Ranked variants of a minibinder against CsoR

The target is a copper-sensing transcriptional repressor CsoR domain protein from Actinomycetes.

Target sequence: MTTRKQVVNRLKRARGQLDSLIDHIESGDANCRDVLIQFAAVNSAMKRASYLAVATIMSQCAIEDADHENDDALAPEAVESLVKTGSMTLDELEELFLRLA

Starting binder sequence: SEPIENVKRLIEKAKRDLAKALATGNRRFAIQTLAASMLEIIDAEEEAEQEIEALPHGSPEQDRRARELAEALQAFVEFLAKALKQLKELKRRQ

Here is the predicted structure of the unmutated complex.
Amino acid sequence: MTTRKQVVNRLKRARGQLDSLIDHIESGDANCRDVLIQFAAVNSAMKRASYLAVATIMSQCAIEDADHENDDALAPEAVESLVKTGSMTLDELEELFLRLA
Amino acid sequence: SEPIENVKRLIEKAKRDLAKALATGNRRFAIQTLAASMLEIIDAEEEAEQEIEALPHGSPEQDRRARELAEALQAFVEFLAKALKQLKELKRRQ
């Protein structure tokens, strides 16, 4: 079962890679190829973290049927829930996933 | 590598599990089935990343496995996009 901690840990890993890229650029020793490779690594780490978040939200969030969108159905709050409250339509989920991909 | 093959296997399993869930006509069950499959694939992907990171940096084997995993993950992204569309088209559970 995916937890809030697992999402946060993936984000921390991505943050570390971003910090390394920042340090590399600030050093003045970075060449063009290495910078772009590091950017690609940071982007990949963020995408992987976002896919874990999507899966966690799908398992914890109420996904509203289009026919009954007037209900603010809430996933049960749990100690390890990624989100406090949440509902969204499948249209919204698809749109946001495609922007994350 | 066994971790990368596991990712590929779980993607194919996810396709079968979703097809079965869609056949029930139960949208909520199909969403839950997809979410569980995604979590399995994501865990397997993490194992594959750890294996790749353990290889010598820049080695031909590391590069080859990284590309293989990236291709598998692209297939997963395409499957997920299609799965969400199929869920939107499913009739409400009786």

Nothing here is measured in a lab: the structures and the effect of each swap are computed predictions.

1. Swapping arginine 28 to asparagine, in the binder's second helix, ranks about level with the starting design, which remains the parent sequence. Neither side chain keeps a steady contact with the target. Binder Gln32 gains a hydrogen bond to the backbone of target Met58, to no evident advantage.

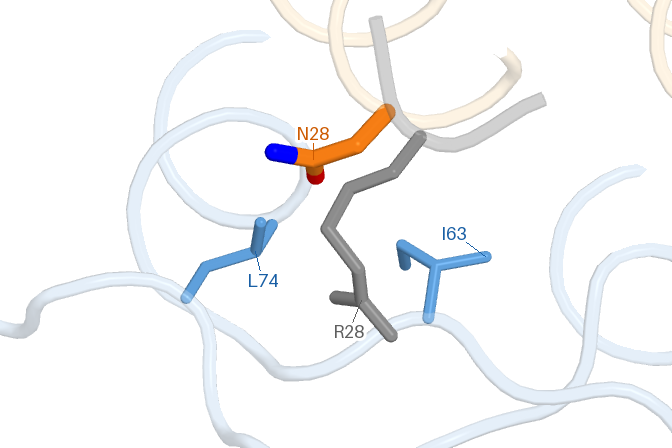
Arginine 28 to asparagine, with the old side chain in gray, the new one in orange, and target Ile63 and Leu74 in blue. Here and below, any dashes link polar atoms that lie close in one sampled model; the text goes by what most predictions agree on, which may be fewer bonds.

2. The calculation is indifferent to glutamate 45 to glutamine, also in helix 2. The neutral amide still rests against target Arg48 but gives up the salt bridges to that residue and target Arg10, suggesting that this charge is dispensable. The parent sequence stands.

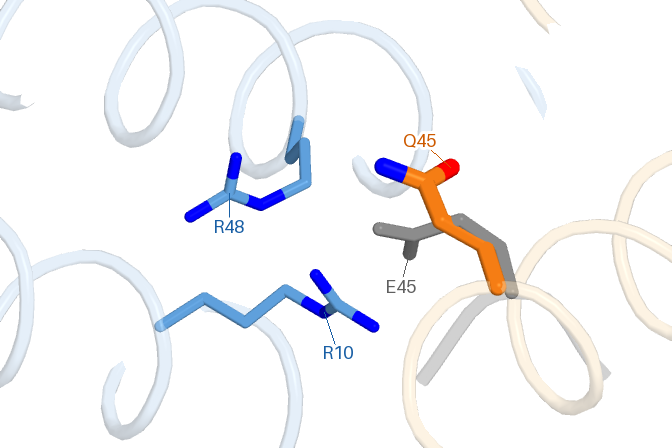
Glutamate 45 to glutamine, with target Arg10 and Arg48.

3. Isoleucine 42 to glutamate, in helix 2, ranks worse and is dropped. The isoleucine lies against target Tyr51 and Leu52, and its backbone hydrogen bonds to target Arg10. The mutant cannot be placed reliably, so its contacts are unknown, but burying a charge against these side chains is probably costly.

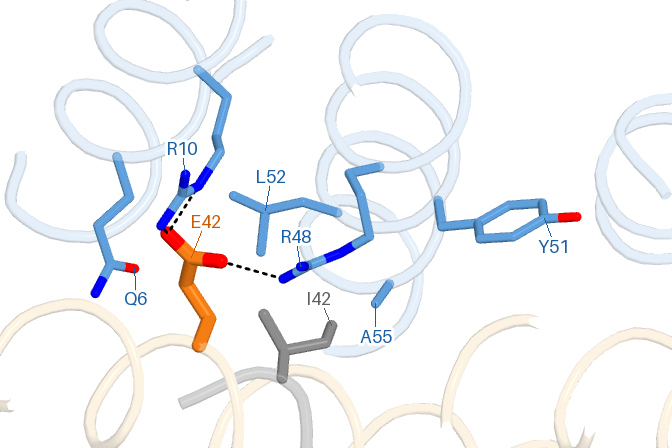
Isoleucine 42 to glutamate, with target Arg10, Arg48, Tyr51 and Leu52.

4. Changing arginine 27 to alanine, early in helix 2, has little effect on the ranking and is not kept. A salt bridge to target Asp65 and contact with target Leu90 disappear. Elsewhere, binder Lys91 reaches that leucine, perhaps compensating, while binder Glu49 stops leaning on target Arg48.

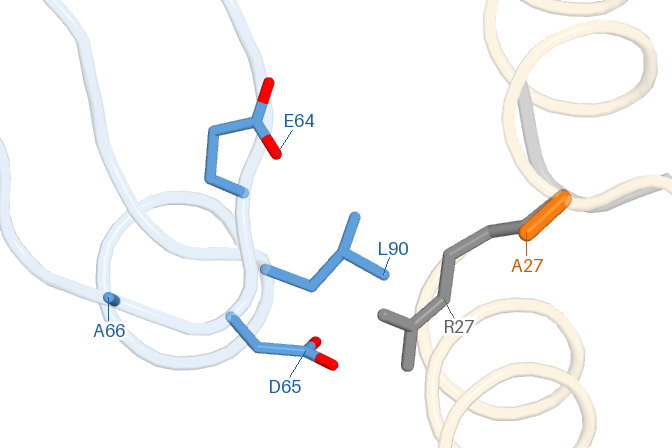
Arginine 27 to alanine, with target Asp65 and Leu90.

5. Isoleucine 42 to tyrosine roughly ties with the parent sequence, which is retained. The ring meets target Arg10 and Leu52 without the earlier backbone hydrogen bond or contact with target Tyr51, and binder Glu49 gains salt bridges to target Arg10 and Arg13. Read alongside the glutamate mutant, this suggests that position 42 accepts extra bulk more readily than negative charge.

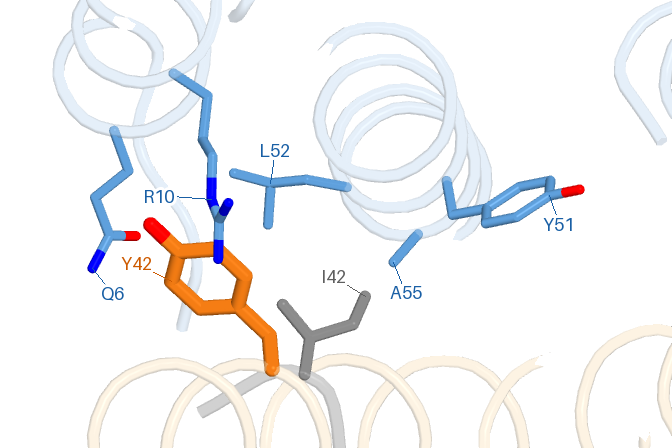
Isoleucine 42 to tyrosine, with target Arg10, Tyr51 and Leu52.

6. In helix 3, lysine 88 to asparagine is neither favored nor disfavored, so lysine stays. Its salt bridges to target Asp91 and Glu94 become hydrogen bonds in the mutant. The asparagine still touches target Leu90 and Asp91 and also hydrogen bonds to their backbone, while binder Arg28 pairs with target Asp71. One polar network seems to substitute for another.

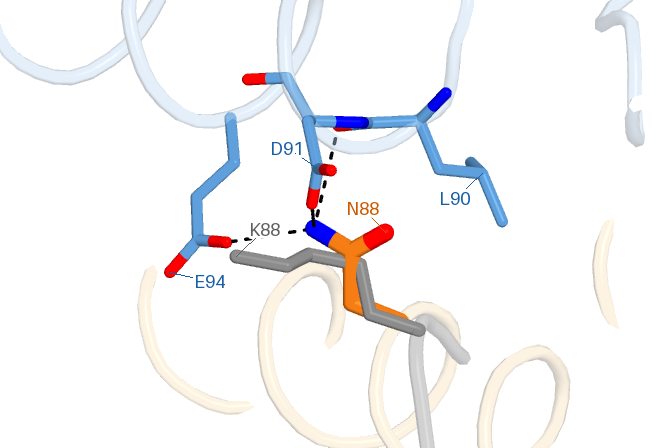
Lysine 88 to asparagine, with target Leu90, Asp91 and Glu94.

7. Arginine 92 to histidine, near the end of helix 3, ranks about the same and is set aside. Arginine lies against target His68 and hydrogen bonds to it, whereas histidine finds no lasting partner. That interaction apparently contributes little.

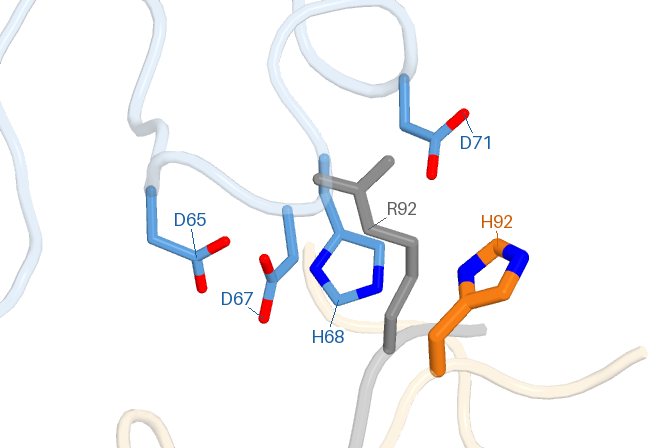
Arginine 92 to histidine, with target Asp67, His68 and Asp71.

8. The ranking hardly moves with lysine 85 to arginine, and the parent sequence is unchanged. Either side chain only grazes target Glu94 from helix 3, so the swap preserves both the positive charge and its marginal place at the interface.

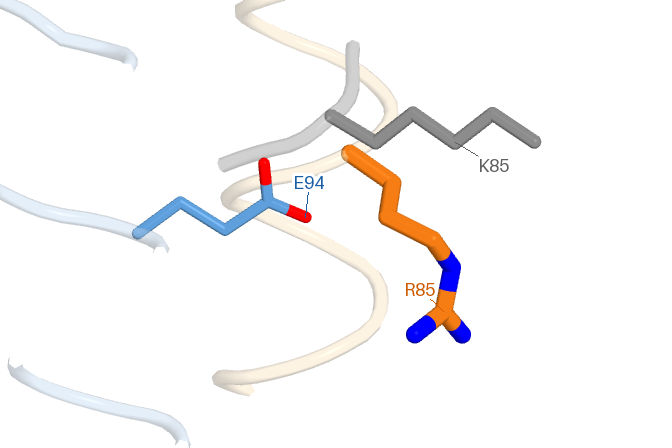
Lysine 85 to arginine, with target Glu94.

9. Leucine 84 to histidine is disfavored by the calculation and discarded. This helix 3 leucine nestles among target Leu93, Glu94 and Phe97. The mutant's predicted placement is too uncertain to read contacts from. A likely explanation is that a polar ring fits poorly where an aliphatic side chain covers largely nonpolar surface.

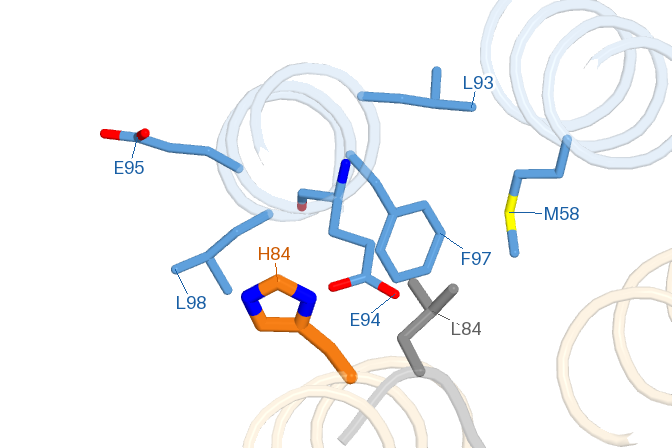
Leucine 84 to histidine, with target Leu93, Glu94, Phe97 and Leu98.

10. Leucine 80 to tryptophan, a turn earlier in helix 3, comes out even and is not adopted. Leucine touches only target Phe97, while the indole also reaches target Tyr51, Val54, Ala55 and Met58. However, binder Met38 loses target Val54 and Ala55, and binder Glu45 no longer rests on target Arg48. The large ring may simply gain surface at its neighbors' expense.

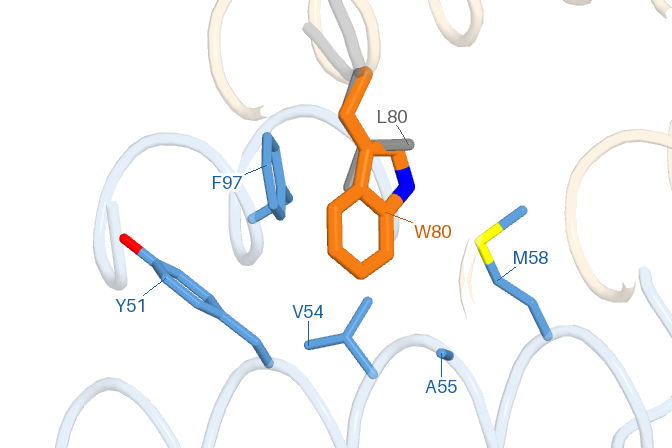
Leucine 80 to tryptophan, with target Tyr51, Val54, Ala55, Met58 and Phe97.

11. Shortening isoleucine 31 to valine, in helix 2, makes no clear difference, and isoleucine remains. Firm contact with target Ile63 fades to a light brush with it and target Met58, and binder Glu46 loses its salt bridge to target Arg13. The interface seems able to absorb both losses.

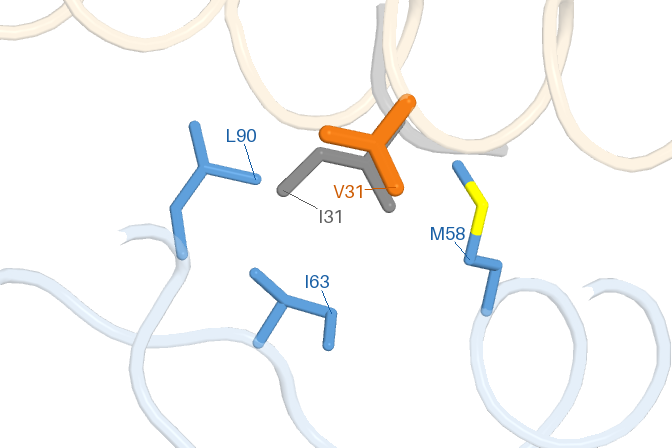
Isoleucine 31 to valine, with target Met58, Ile63 and Leu90.

12. The leucine 87 to isoleucine mutant ranks alongside the parent sequence without replacing it. Both isomers reach from helix 3 to target Leu90, a hydrophobic contact that appears tolerant of either branching pattern.

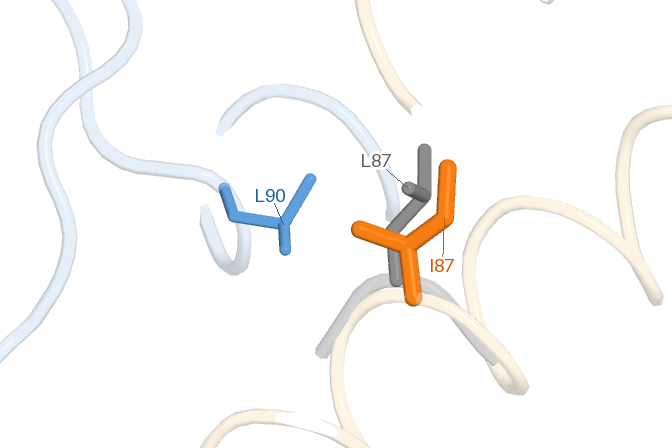
Leucine 87 to isoleucine, with target Leu90.

13. Leucine 80 to valine ranks far better and becomes the parent sequence. Valine sits against target Phe97 just as leucine does, so the contacts do not explain this large gain. Possibly the shorter side chain lets helix 3 settle more comfortably on the target, which would also fit the lack of benefit from tryptophan.

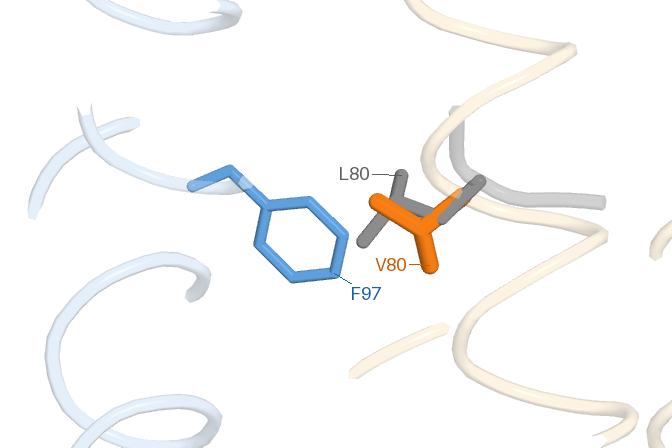
Leucine 80 to valine, with target Phe97.

14. Made on the Val80 background, glutamate 49 to alanine is favored by the calculation and carried forward. The helix 2 glutamate lies along target Arg48 and forms a salt bridge with it, while alanine scarcely reaches it. Binder Asp43 now pairs with target Arg10, binder Glu46 settles against the same arginine, and binder Met38 gains contact with target Met58, although binder Lys88 fits less closely against target Asp91. Giving up the salt bridge may free the helix to make better use of its other side chains.

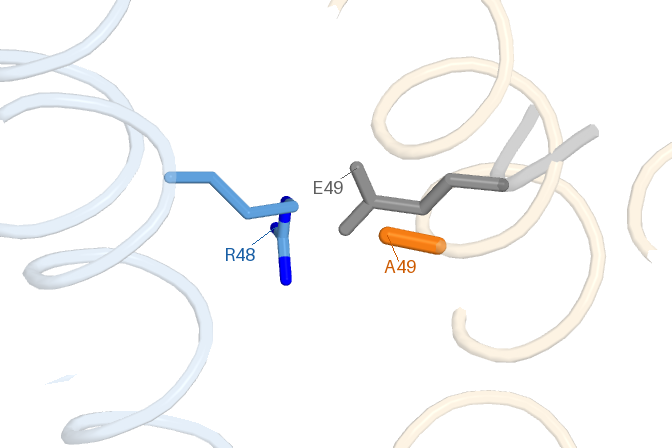
Glutamate 49 to alanine, with target Arg48.

15. Aspartate 43 to glutamate, in helix 2, is level with the new parent sequence, so aspartate stays. Both acids form a salt bridge with target Arg10, whose flexible side chain can presumably adjust to the extra methylene.

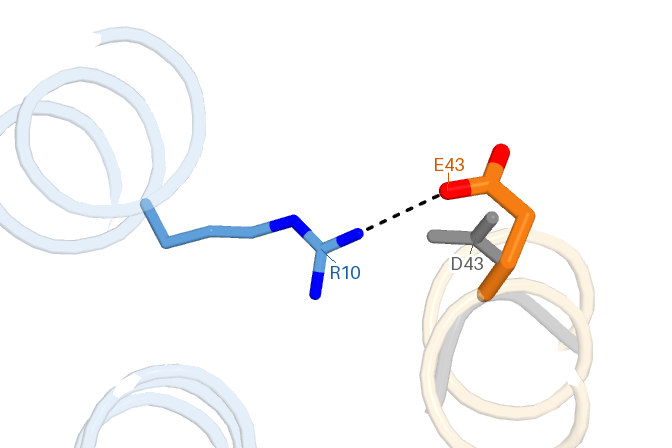
Aspartate 43 to glutamate, with target Arg10.

16. With glutamine 32 to tyrosine, the ranking is essentially unchanged and the swap is left behind. Glutamine skims target Met58 and Ser59 from helix 2, and tyrosine makes no consistent contact. The added aromatic surface seems to go unused.

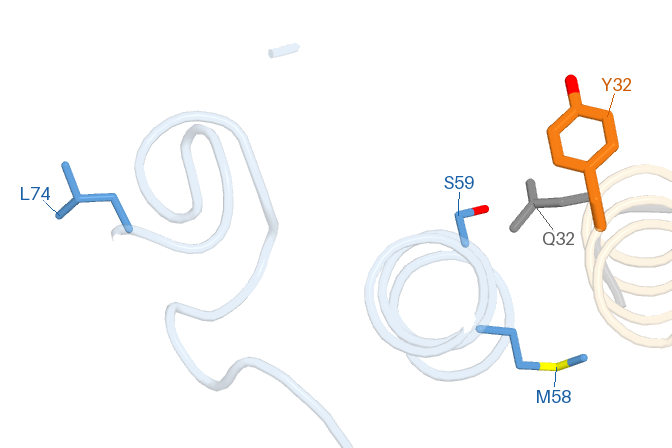
Glutamine 32 to tyrosine, with target Met58, Ser59 and Leu74.

17. The leucine 39 to valine mutant ranks better, and Val39 joins Ala49 and Val80 in the parent sequence. This helix 2 position shifts its contact from target Ala55 to target Leu52. Binder Arg27 also gains a hydrogen bond to the backbone of target Ile63, and binder Ile31 meets target Met58. Less bulk here plausibly lets the early part of the helix approach more closely.

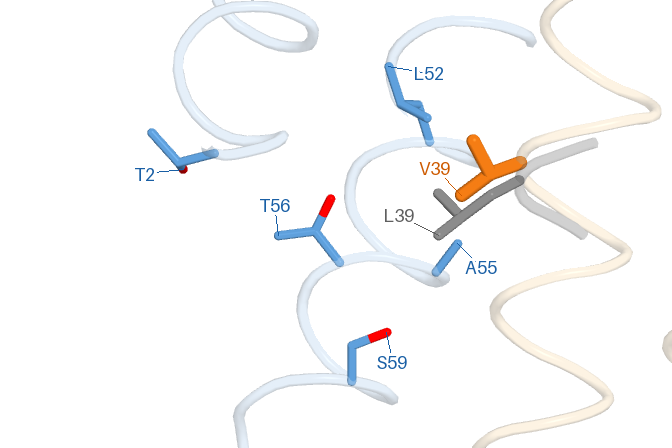
Leucine 39 to valine, with target Leu52, Ala55 and Thr56.

18. Leucine 73 to glutamate, in helix 3, leaves the ranking about where it is and is not retained. Nonpolar contact with target Tyr51 gives way to a hydrogen bond with target Ser44 and a salt bridge with target Arg48. Binder Glu53 gains a hydrogen bond to target Gln17, while binder Arg27 trades its bond to target Ile63 for contact with target Leu90. Nearby polar partners may offset the cost of introducing a charge.

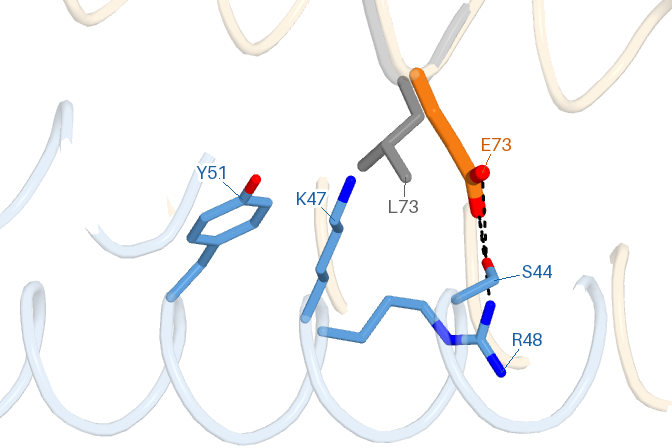
Leucine 73 to glutamate, with target Ser44, Arg48 and Tyr51.

The best design overall combines leucine 80 to valine, glutamate 49 to alanine and leucine 39 to valine. It ranks far better than the start, and its interface is predicted with confidence.

Final binder sequence: SEPIENVKRLIEKAKRDLAKALATGNRRFAIQTLAASMVEIIDAEEEAAQEIEALPHGSPEQDRRARELAEALQAFVEFVAKALKQLKELKRRQ

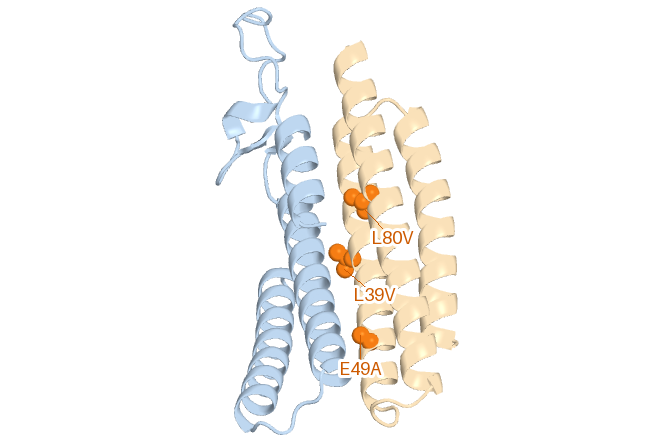
The final complex, with the target in pale blue, the binder in pale orange, and binder Val39, Ala49 and Val80 as orange spheres.

The predictions favor a hydrophobic face spread over two binder helices. From helix 2, Ile31, Leu34, Ala35, Met38, Val39 and Ile42 cover target Tyr51, Leu52, Val54, Ala55, Met58 and Ile63. From helix 3, Leu73, Phe76 and Val77 meet target Tyr51, while binder Val80, Leu84 and Leu87 cover target Phe97, Leu93 and Leu90. Compact valine is preferred to leucine at binder position 39 and especially at 80. Position 42 takes isoleucine or tyrosine, and 84 is best left as leucine on the evidence available.

Around this core, the favored design sets Asp43 and Glu46 against the target's Arg10, Arg13 and Arg48 cluster, and binder Lys88 and Lys91 against target Asp91, Glu94 and Asp65. Individual salt bridges are often expendable, and binder position 49 does better with alanine than with glutamate. The predictions argue against glutamate at 42, histidine at 84, and adding bulk merely to touch more of the target.